# Recognition of L-rhamnose mutarotase by a nanobody

This site on L-rhamnose mutarotase from Pseudomonadota posed a mixed chemical problem. Aromatic and methionine side chains on its strands lay beside charged helices and proline-bearing loops, so a binder had to cover nonpolar surface while accommodating polar neighbors.

Target sequence: MTRRFCFALDLHDDADLIARYKAWHAPGQVPGPIIRSIREADIQSMEIWQAHDRMFMIMEVGDAFAPDAKAAADAASEDVQAWERLMWEFQKPLPKARPGEKWVAMTRIFTLEEQP

Starting nanobody: EVQLVESGGGVVQPGGSLRLSCAASGFTISRDVMYWYRQAAGIERELIASIDLSGYTSYVDSVKGRFTISRDNSENTMYLQMNSLRAEDTGLYYCAKPKGLIAFGWDIDKYLKYWGQGTLVTVSS

Here is the predicted structure of the unmutated complex.
């Protein structure tokens, strides 16, 4: 059984920073330890979509995925911490994010399957 | 050893100002997201402000426009300038940080590992 999570986040509105952010996410460019950390957390798929300075992430996770365990593992990993410090150079909090909040969890407000 | 020490609290009249300090040791303040919280008597701690690695600041609505967070990287110290103080601002003020950076919009309060002892701010006439 899989669970779906959706998140929003902005980028600093600077063409060079946006281009570098996208380059870091090109196939093969994300450091191996980051990819392994994601897979080890039972995140079965993850995509980031971008329009101008706005981003959307969708991920599907398995039964073993635990947000607290992922957060604890990330905090203890020097590789993940280095990656997150790099990401903070590009990423901009949403205007209504709580202080310090990065990827903001979204709420589904419509699904066709629930329509008559 | 990570330590956070708040100072600068005191008694002020409504409309007054105070500047709080958070002296950090055991880590470099500019490499983390730093937070200010406050706690009024009988209430859970309330997140009020943050400053991130790039110096971007964020505030909850109740303090926006009245409080300003800043930092001095050479002194490894964060500040909270509080202006136009009100009775409801009375409480114990804490600085805090997580063990490491958190990417997702989970409940950040759960991941704050390091806290100072707090500095008391009393706003009364």
């Amino acid at each position: 059984m899989t669970r779906r999570f959706c998140f929003a986040l902005d980028l600093h509105d600077d063409a060079d920073l946006i281009a570098r952010y996208k380059a870091w996410h090109a196939p093969g460019q994300v450091p191996g330890p980051i990819i392994r950390s994601i897979r080890e957390a039972d995140i079965q798929s993850m995509e980031i979509w971008q329009a101008h300075d706005r981003m959307f992430m969708i991920m599907e996770v398995g039964d073993a995925f635990a947000p607290d365990a992922k957060a604890a593992a990330d905090a203890a990993s020097e590789d993940v911490q280095a990656w997150e410090r790099l990401m903070w150079e590009f990423q901009k909090p949403l205007p209504k994010a709580r202080p310090g909040e990065k990827w903001v969890a979204m709420t589904r407000i419509f699904t066709l399957e629930e329509q008559p | 050893e990570v330590q956070l020490v708040e100072s600068g609290g005191g008694v002020v009249q409504p409309g007054g100002s105070l500047r709080l300090s958070c002296a950090a040791s055991g880590f470099t303040i500019s490499r983390d997201v730093m937070y200010w919280y406050r706690q009024a008597a009988g209430i859970e701690r309330e997140l009020i402000a943050s400053i991130d690695l790039s110096g971007y600041t964020s505030y909850v609505d109740s303090v926006k426009g009245r409080f300003t967070i800043s930092r001095d990287n050479s002194e490894n110290t964060m500040y909270l300038q509080m202006n136009s103080l009100r009775a409801e601002d009375t409480g114990l003020y804490y600085c805090a940080k997580p063990k490491g950076l958190i990417a997702f919009g989970w409940d950040i309060d759960k991941y704050l590992k390091y806290w100072g002892q707090g500095t008391l701010v009393t706003v009364s006439s």

All structures and effects described here were predicted by a structural model and, though likely, remain unverified. Numbering is sequential along each chain.

Initially, the binder's CDR1 and CDR2 lay against target Arg85, Trp88 and the loop around Pro99, while CDR3 reached both strands and helices. Each variant was made from, and compared with, the incumbent, the best design so far. Edited residues belong to the binder, and the partners they touched belong to the target.

1. Leu101Ser/Asp107Ile altered CDR3, where Leu101 had rested against target Glu84, Arg85 and Trp88 and hydrogen-bonded through its backbone to Gln81. Asp107 had no steady partner. The variant ranked far worse and could not be placed reliably on the target. Loss of leucine's nonpolar surface was a plausible cause, although neither edit was tested alone.

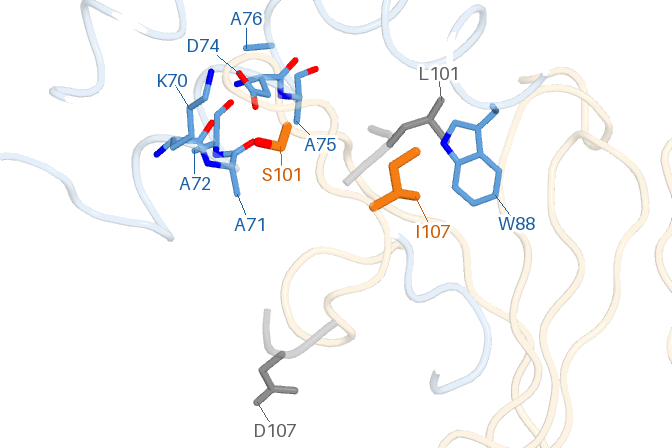
Leu101Ser/Asp107Ile laid onto the earlier pose, with old side chains gray, new ones orange, and target residues, including Ala71, Asp74 and Trp88, blue. Here and below, any dashes link polar atoms that lie close in one sampled model; the description keeps to bonds found in a majority of the models.

2. In Tyr35Leu/Leu53Ser/Phe104Glu, the tyrosine had touched target Gly100, the leucine Arg85 and Trp88, and the phenylalanine Phe7, Met57, Met59 and Trp103. These edits were predicted to impair binding severely. No dependable pose emerged. Placing a carboxylate against the nonpolar strands was probably costly, though the other edits may have contributed.

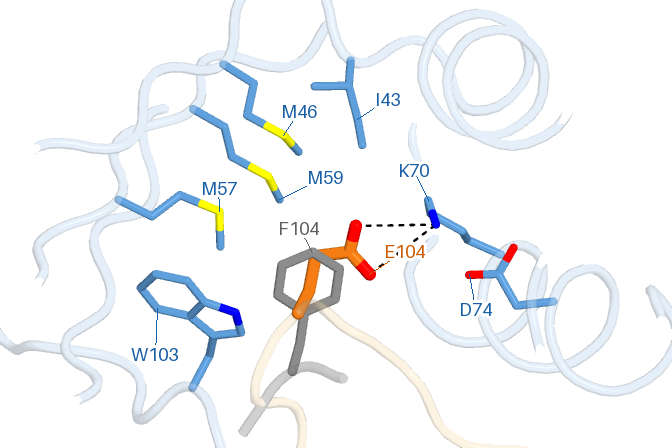
Phe104Glu with target Met57, Met59 and Trp103.

3. Leu101Trp/Gly105Leu/Tyr111Gly replaced the helix-facing leucine, a glycine hydrogen-bonded to the backbone of target Trp103, and a tyrosine that hydrogen-bonded to Asp68 and touched Ala71. A much weaker binder was expected. Its placement was uncertain, leaving crowding by the larger residues and loss of the tyrosine as conjectures.

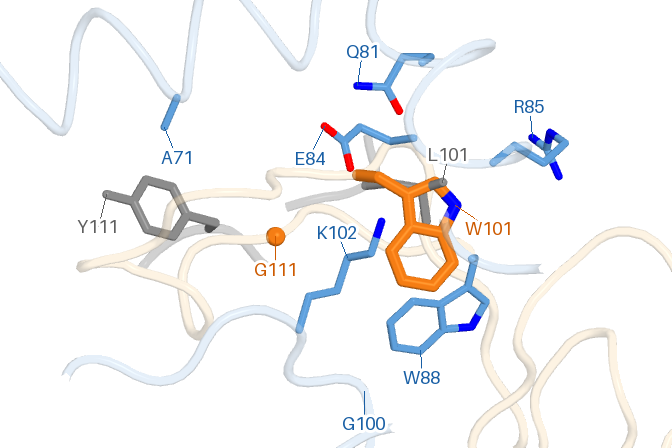
Leu101Trp/Tyr111Gly with target Ala71, Arg85 and Trp88.

4. Gly100Leu/Phe104Ile changed a CDR3 glycine that had grazed target Ala75 and Gln81, together with the phenylalanine on the strands. The pair was predicted to destabilize the complex greatly. No clear binding geometry remained. Leucine may have restricted the loop, or isoleucine may have substituted poorly for a flat ring.

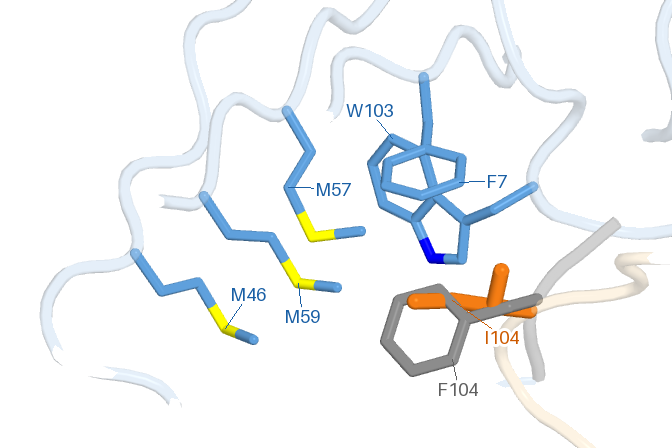
Phe104Ile with target Phe7, Met57, Met59 and Trp103.

5. Asp52Thr/Ile102Ser exchanged a CDR2 carboxylate lying against target Trp88 and a CDR3 side chain that scarcely reached Ala71 and Lys102. This variant ranked better and became the incumbent. Thr52 stayed on Trp88, Ser102 brushed Ala71 and Glu84, and binder Tyr56 gained contact with Lys92, although Gly105 lost its backbone hydrogen bond. A neutral group beside the indole, or a polar one at a loosely packed position, may have improved solvation.

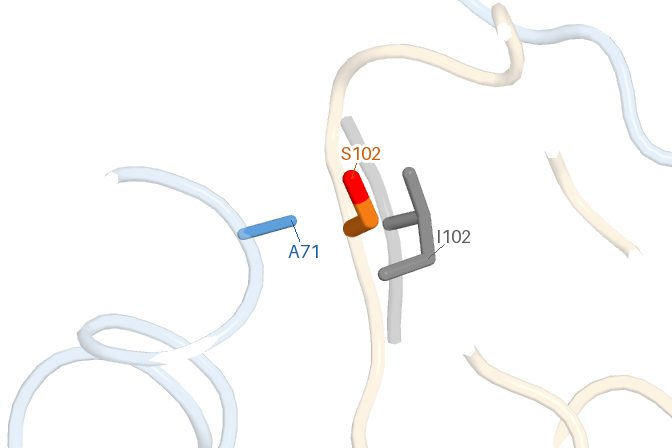
Ile102Ser with target Ala71.

6. Thr52Ile/Tyr56Asp/Leu101Gln involved the threonine on target Trp88, the tyrosine on Lys92 and Pro93, and the leucine on Glu84 and Arg85. The combination was predicted to be very harmful. Ile52 added Pro93, but Asp56 only skimmed the loop, and Gln101 traded its packing for a hydrogen bond to Trp88. That bond apparently could not repay the lost nonpolar contact.

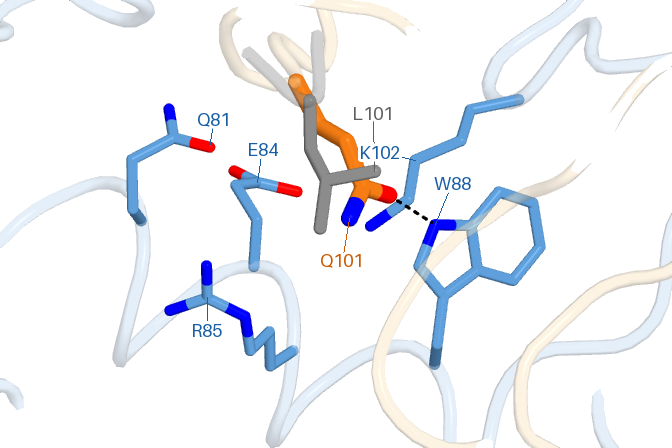
Leu101Gln with target Glu84, Arg85 and Trp88.

7. Thr52Asp/Asp107Gly/Tyr111Leu restored aspartate beside target Trp88, removed an unpartnered side chain, and replaced the tyrosine hydrogen-bonded to Asp68. Binding was predicted to weaken. Salt bridges formed from Asp52 to target Lys102 and from binder Asp109 to Arg98, but Leu111 lost the hydrogen bond and hardly reached Ala71. The new ion pairs perhaps gained too little over hydration to compensate.

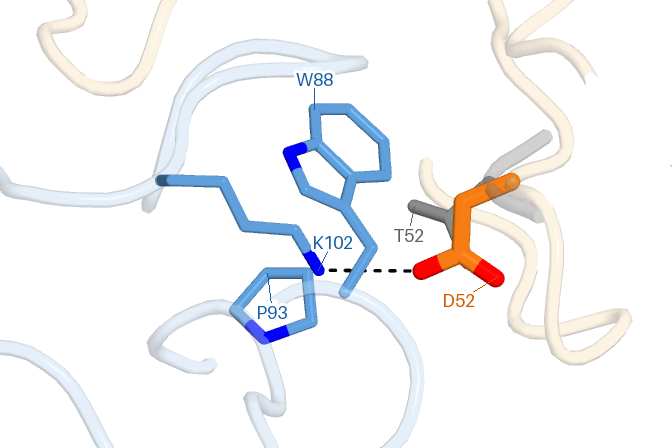
Thr52Asp with target Trp88, Pro93 and Lys102.

8. Arg31Asp/Thr52Val/Phe104Val edited the residues on target Trp88 and the strands, plus a CDR1 arginine whose backbone had hydrogen-bonded to the like-charged Arg85. It ranked worse than the incumbent. Asp31 touched Arg85 without that bond, and Val52 retained Trp88. Val104 kept only Phe7, suggesting that it was too short to cover the patch.

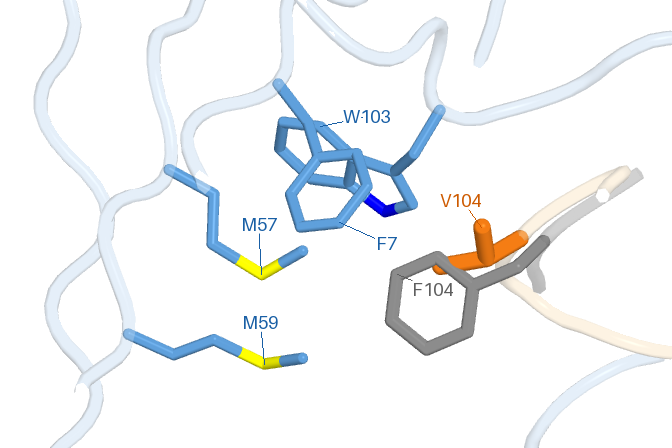
Phe104Val with target Phe7, Met57, Met59 and Trp103.

9. Tyr35His/Leu101Phe/Ser102Val changed the tyrosine on target Gly100, the leucine on Glu84 and Arg85, and the serine near Ala71. The complex was predicted to be far less stable. His35 largely withdrew and binder Ser58 left Pro99, yet Phe101 added Trp88 and Val102 settled against Ala71. These mixed changes did not explain so large a penalty.

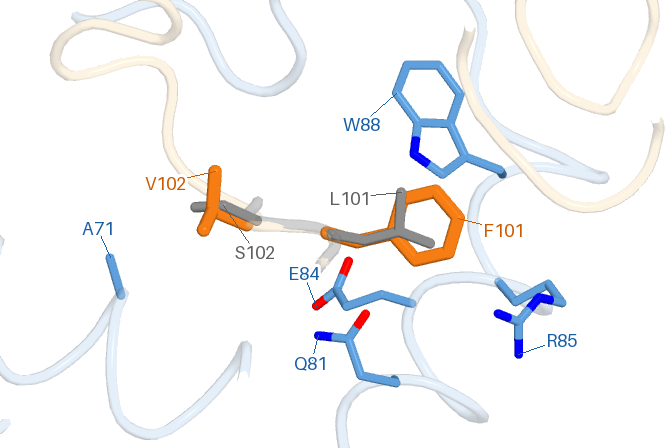
Leu101Phe/Ser102Val with target Ala71, Arg85 and Trp88.

10. Leu101Tyr/Trp106Tyr replaced the same leucine and a tryptophan that had contacted target Phe5, Phe7, Phe65, Pro67 and Ala105. The variant was expected to be a weaker binder. Tyr101 held the helix, but Tyr106 touched only Glu101, and binder Ser58 and Val60 left Pro99. Uncovering nonpolar surface was the likely cost.

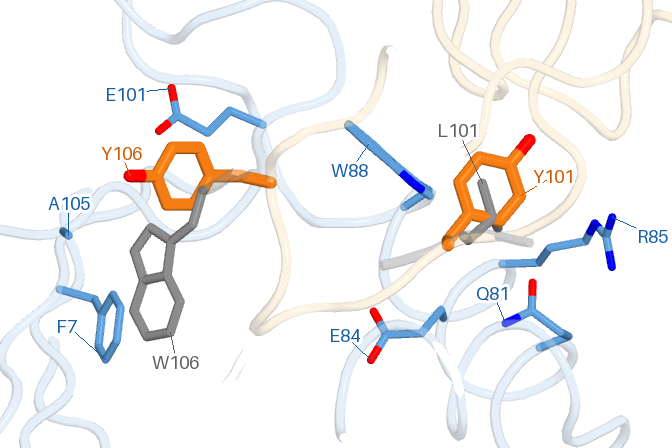
Leu101Tyr/Trp106Tyr with target Phe7, Trp88 and Glu101.

11. Before Leu53Val/Ser58Ile/Gly100Val, the leucine had spanned target Arg85 and Trp88, the serine had met Pro99, and the glycine had lain near Ala75 and Gln81. The result ranked far worse. Val53 lost Arg85, as did binder Arg31, whereas Ile58 added Pro93 and Val100 pressed against Ala75 and Gln81. Lost helix contact or strain in CDR3 may have outweighed the added packing.

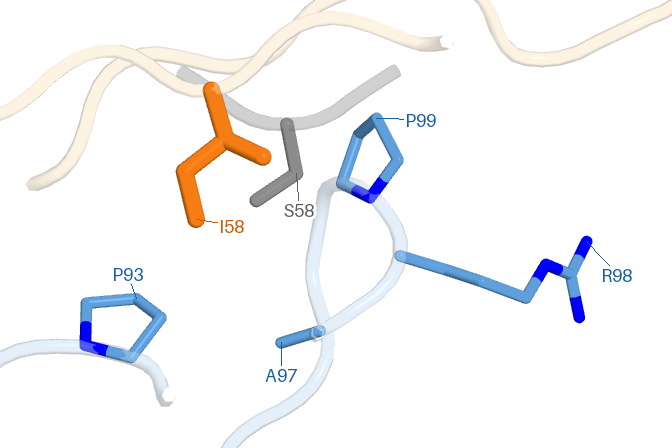
Ser58Ile with target Pro93 and Pro99.

12. Ser50Val/Leu101Thr put β-branched residues in place of the serine on target Pro99 and the leucine on Glu84 and Arg85. A large loss of binding was predicted. With no trustworthy pose, the cause remained open, though threonine plausibly lacked leucine's reach.

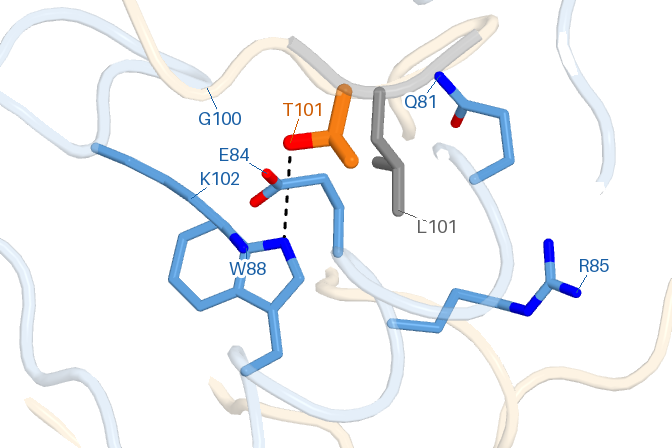
Leu101Thr with target Glu84, Arg85 and Trp88.

13. Ser102Gly/Phe104Tyr trimmed the serine near target Ala71 and Glu84 and added a hydroxyl to the ring on the strands. Together they were predicted to be harmful. Tyr104 kept Phe7 and both methionines but lost Trp103, even as binder Gly105 regained its backbone bond there. The hydroxyl may have been awkward to bury, or glycine may have loosened the loop.

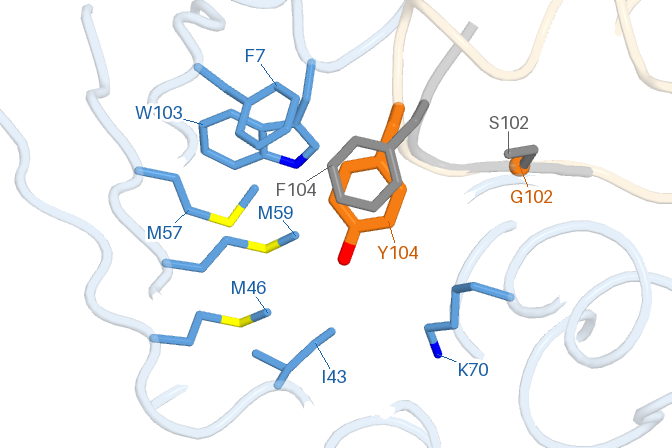
Ser102Gly/Phe104Tyr with target Phe7, Met57, Met59 and Trp103.

14. Ser50Asp/Gly100Pro altered the serine on target Pro99 and the glycine beside Ala75 and Gln81. The variant ranked far below the incumbent, and its position on the target was unresolved. Charge against a nonpolar ring and a constrained CDR3 backbone were both possible causes.

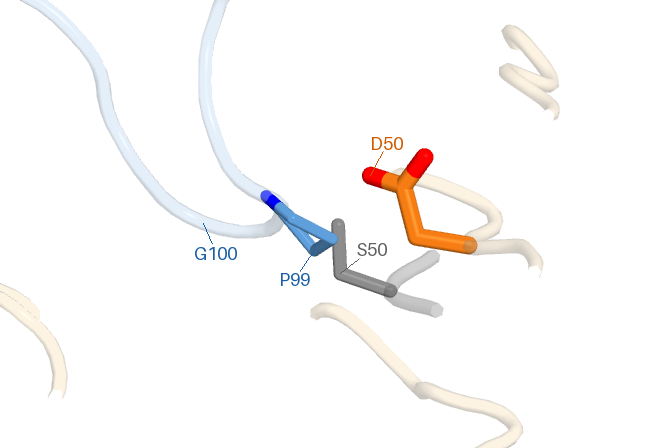
Ser50Asp with target Pro99 and Gly100.

15. Arg31Asp/Gly105Asn/Trp106Phe reversed the charge beside target Arg85, replaced a glycine grazing target Gly100, and shrank the ring on the patch around Phe7 and Pro67. These edits were predicted to improve binding and were carried forward. Asp31 touched Arg85, Asn105 brushed Ala71, and Phe106 retained Phe7 and Pro67. Binder Leu101 and Tyr111 regained packing against Trp88 and Asp68, respectively. Relief of charge repulsion may have helped, although Arg31Asp had not been enough in variant 8.

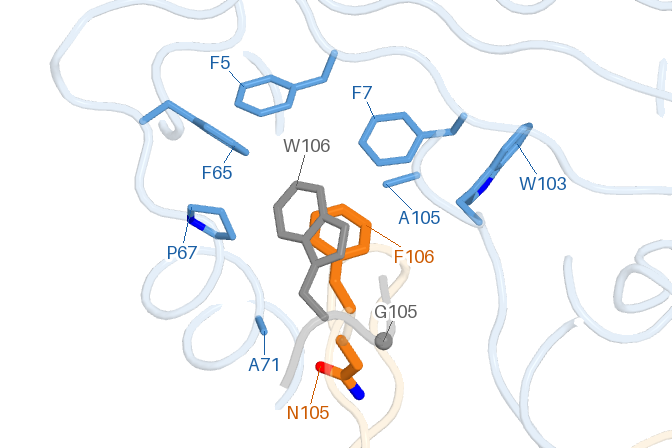
Gly105Asn/Trp106Phe with target Phe7, Pro67 and Ala71.

16. Asp107Asn/Leu112Met changed an aspartate in marginal contact with target Arg98 and a leucine without a steady partner. The variant ranked better and replaced the incumbent. Neither new residue engaged the target consistently, so direct contacts did not explain the gain.

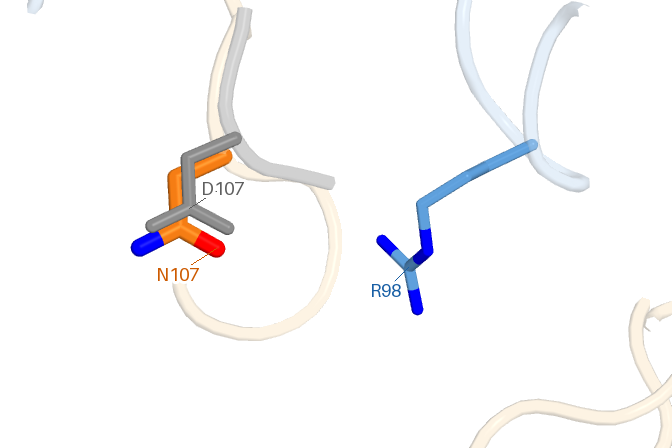
Asp107Asn with target Arg98.

Variant 16 was the best design overall and ranked far better than the start. It carried Arg31Asp/Asp52Thr/Ile102Ser/Gly105Asn/Trp106Phe/Asp107Asn/Leu112Met.

Final nanobody: EVQLVESGGGVVQPGGSLRLSCAASGFTISDDVMYWYRQAAGIERELIASITLSGYTSYVDSVKGRFTISRDNSENTMYLQMNSLRAEDTGLYYCAKPKGLSAFNFNIDKYMKYWGQGTLVTVSS

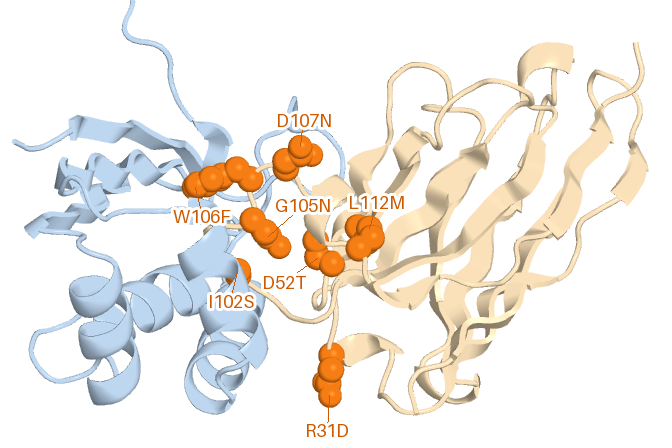
The final complex, with the target pale blue, the binder pale orange, and side chains differing from the start as orange spheres.

The predictions favored nonpolar side chains of particular shapes: binder Leu53 and Leu101 against target Arg85 and Trp88, Phe106 against Phe7 and Pro67, and Phe104, which finally lay against Ile43, Met59, Phe65 and Lys70. Binder Tyr35 and Tyr56 covered the target's loops alongside small, neutral Ser50, Thr52 and Ser58. Polar groups completed the preferred interface, with binder Asp31 beside Arg85, Ser54 hydrogen-bonded to His12, Ser102 to Asp74, and both Lys110 and Tyr111 engaging Asp68.

The predictions disfavored every variant that replaced binder Gly100, Leu101, Phe104 or Tyr111, or put a carboxylate against the target's prolines or nonpolar strands. Because edits always came in groups, these preferences were inferred rather than isolated. On balance, they favored preserving nonpolar fit over trading it for extra hydrogen bonds or salt bridges.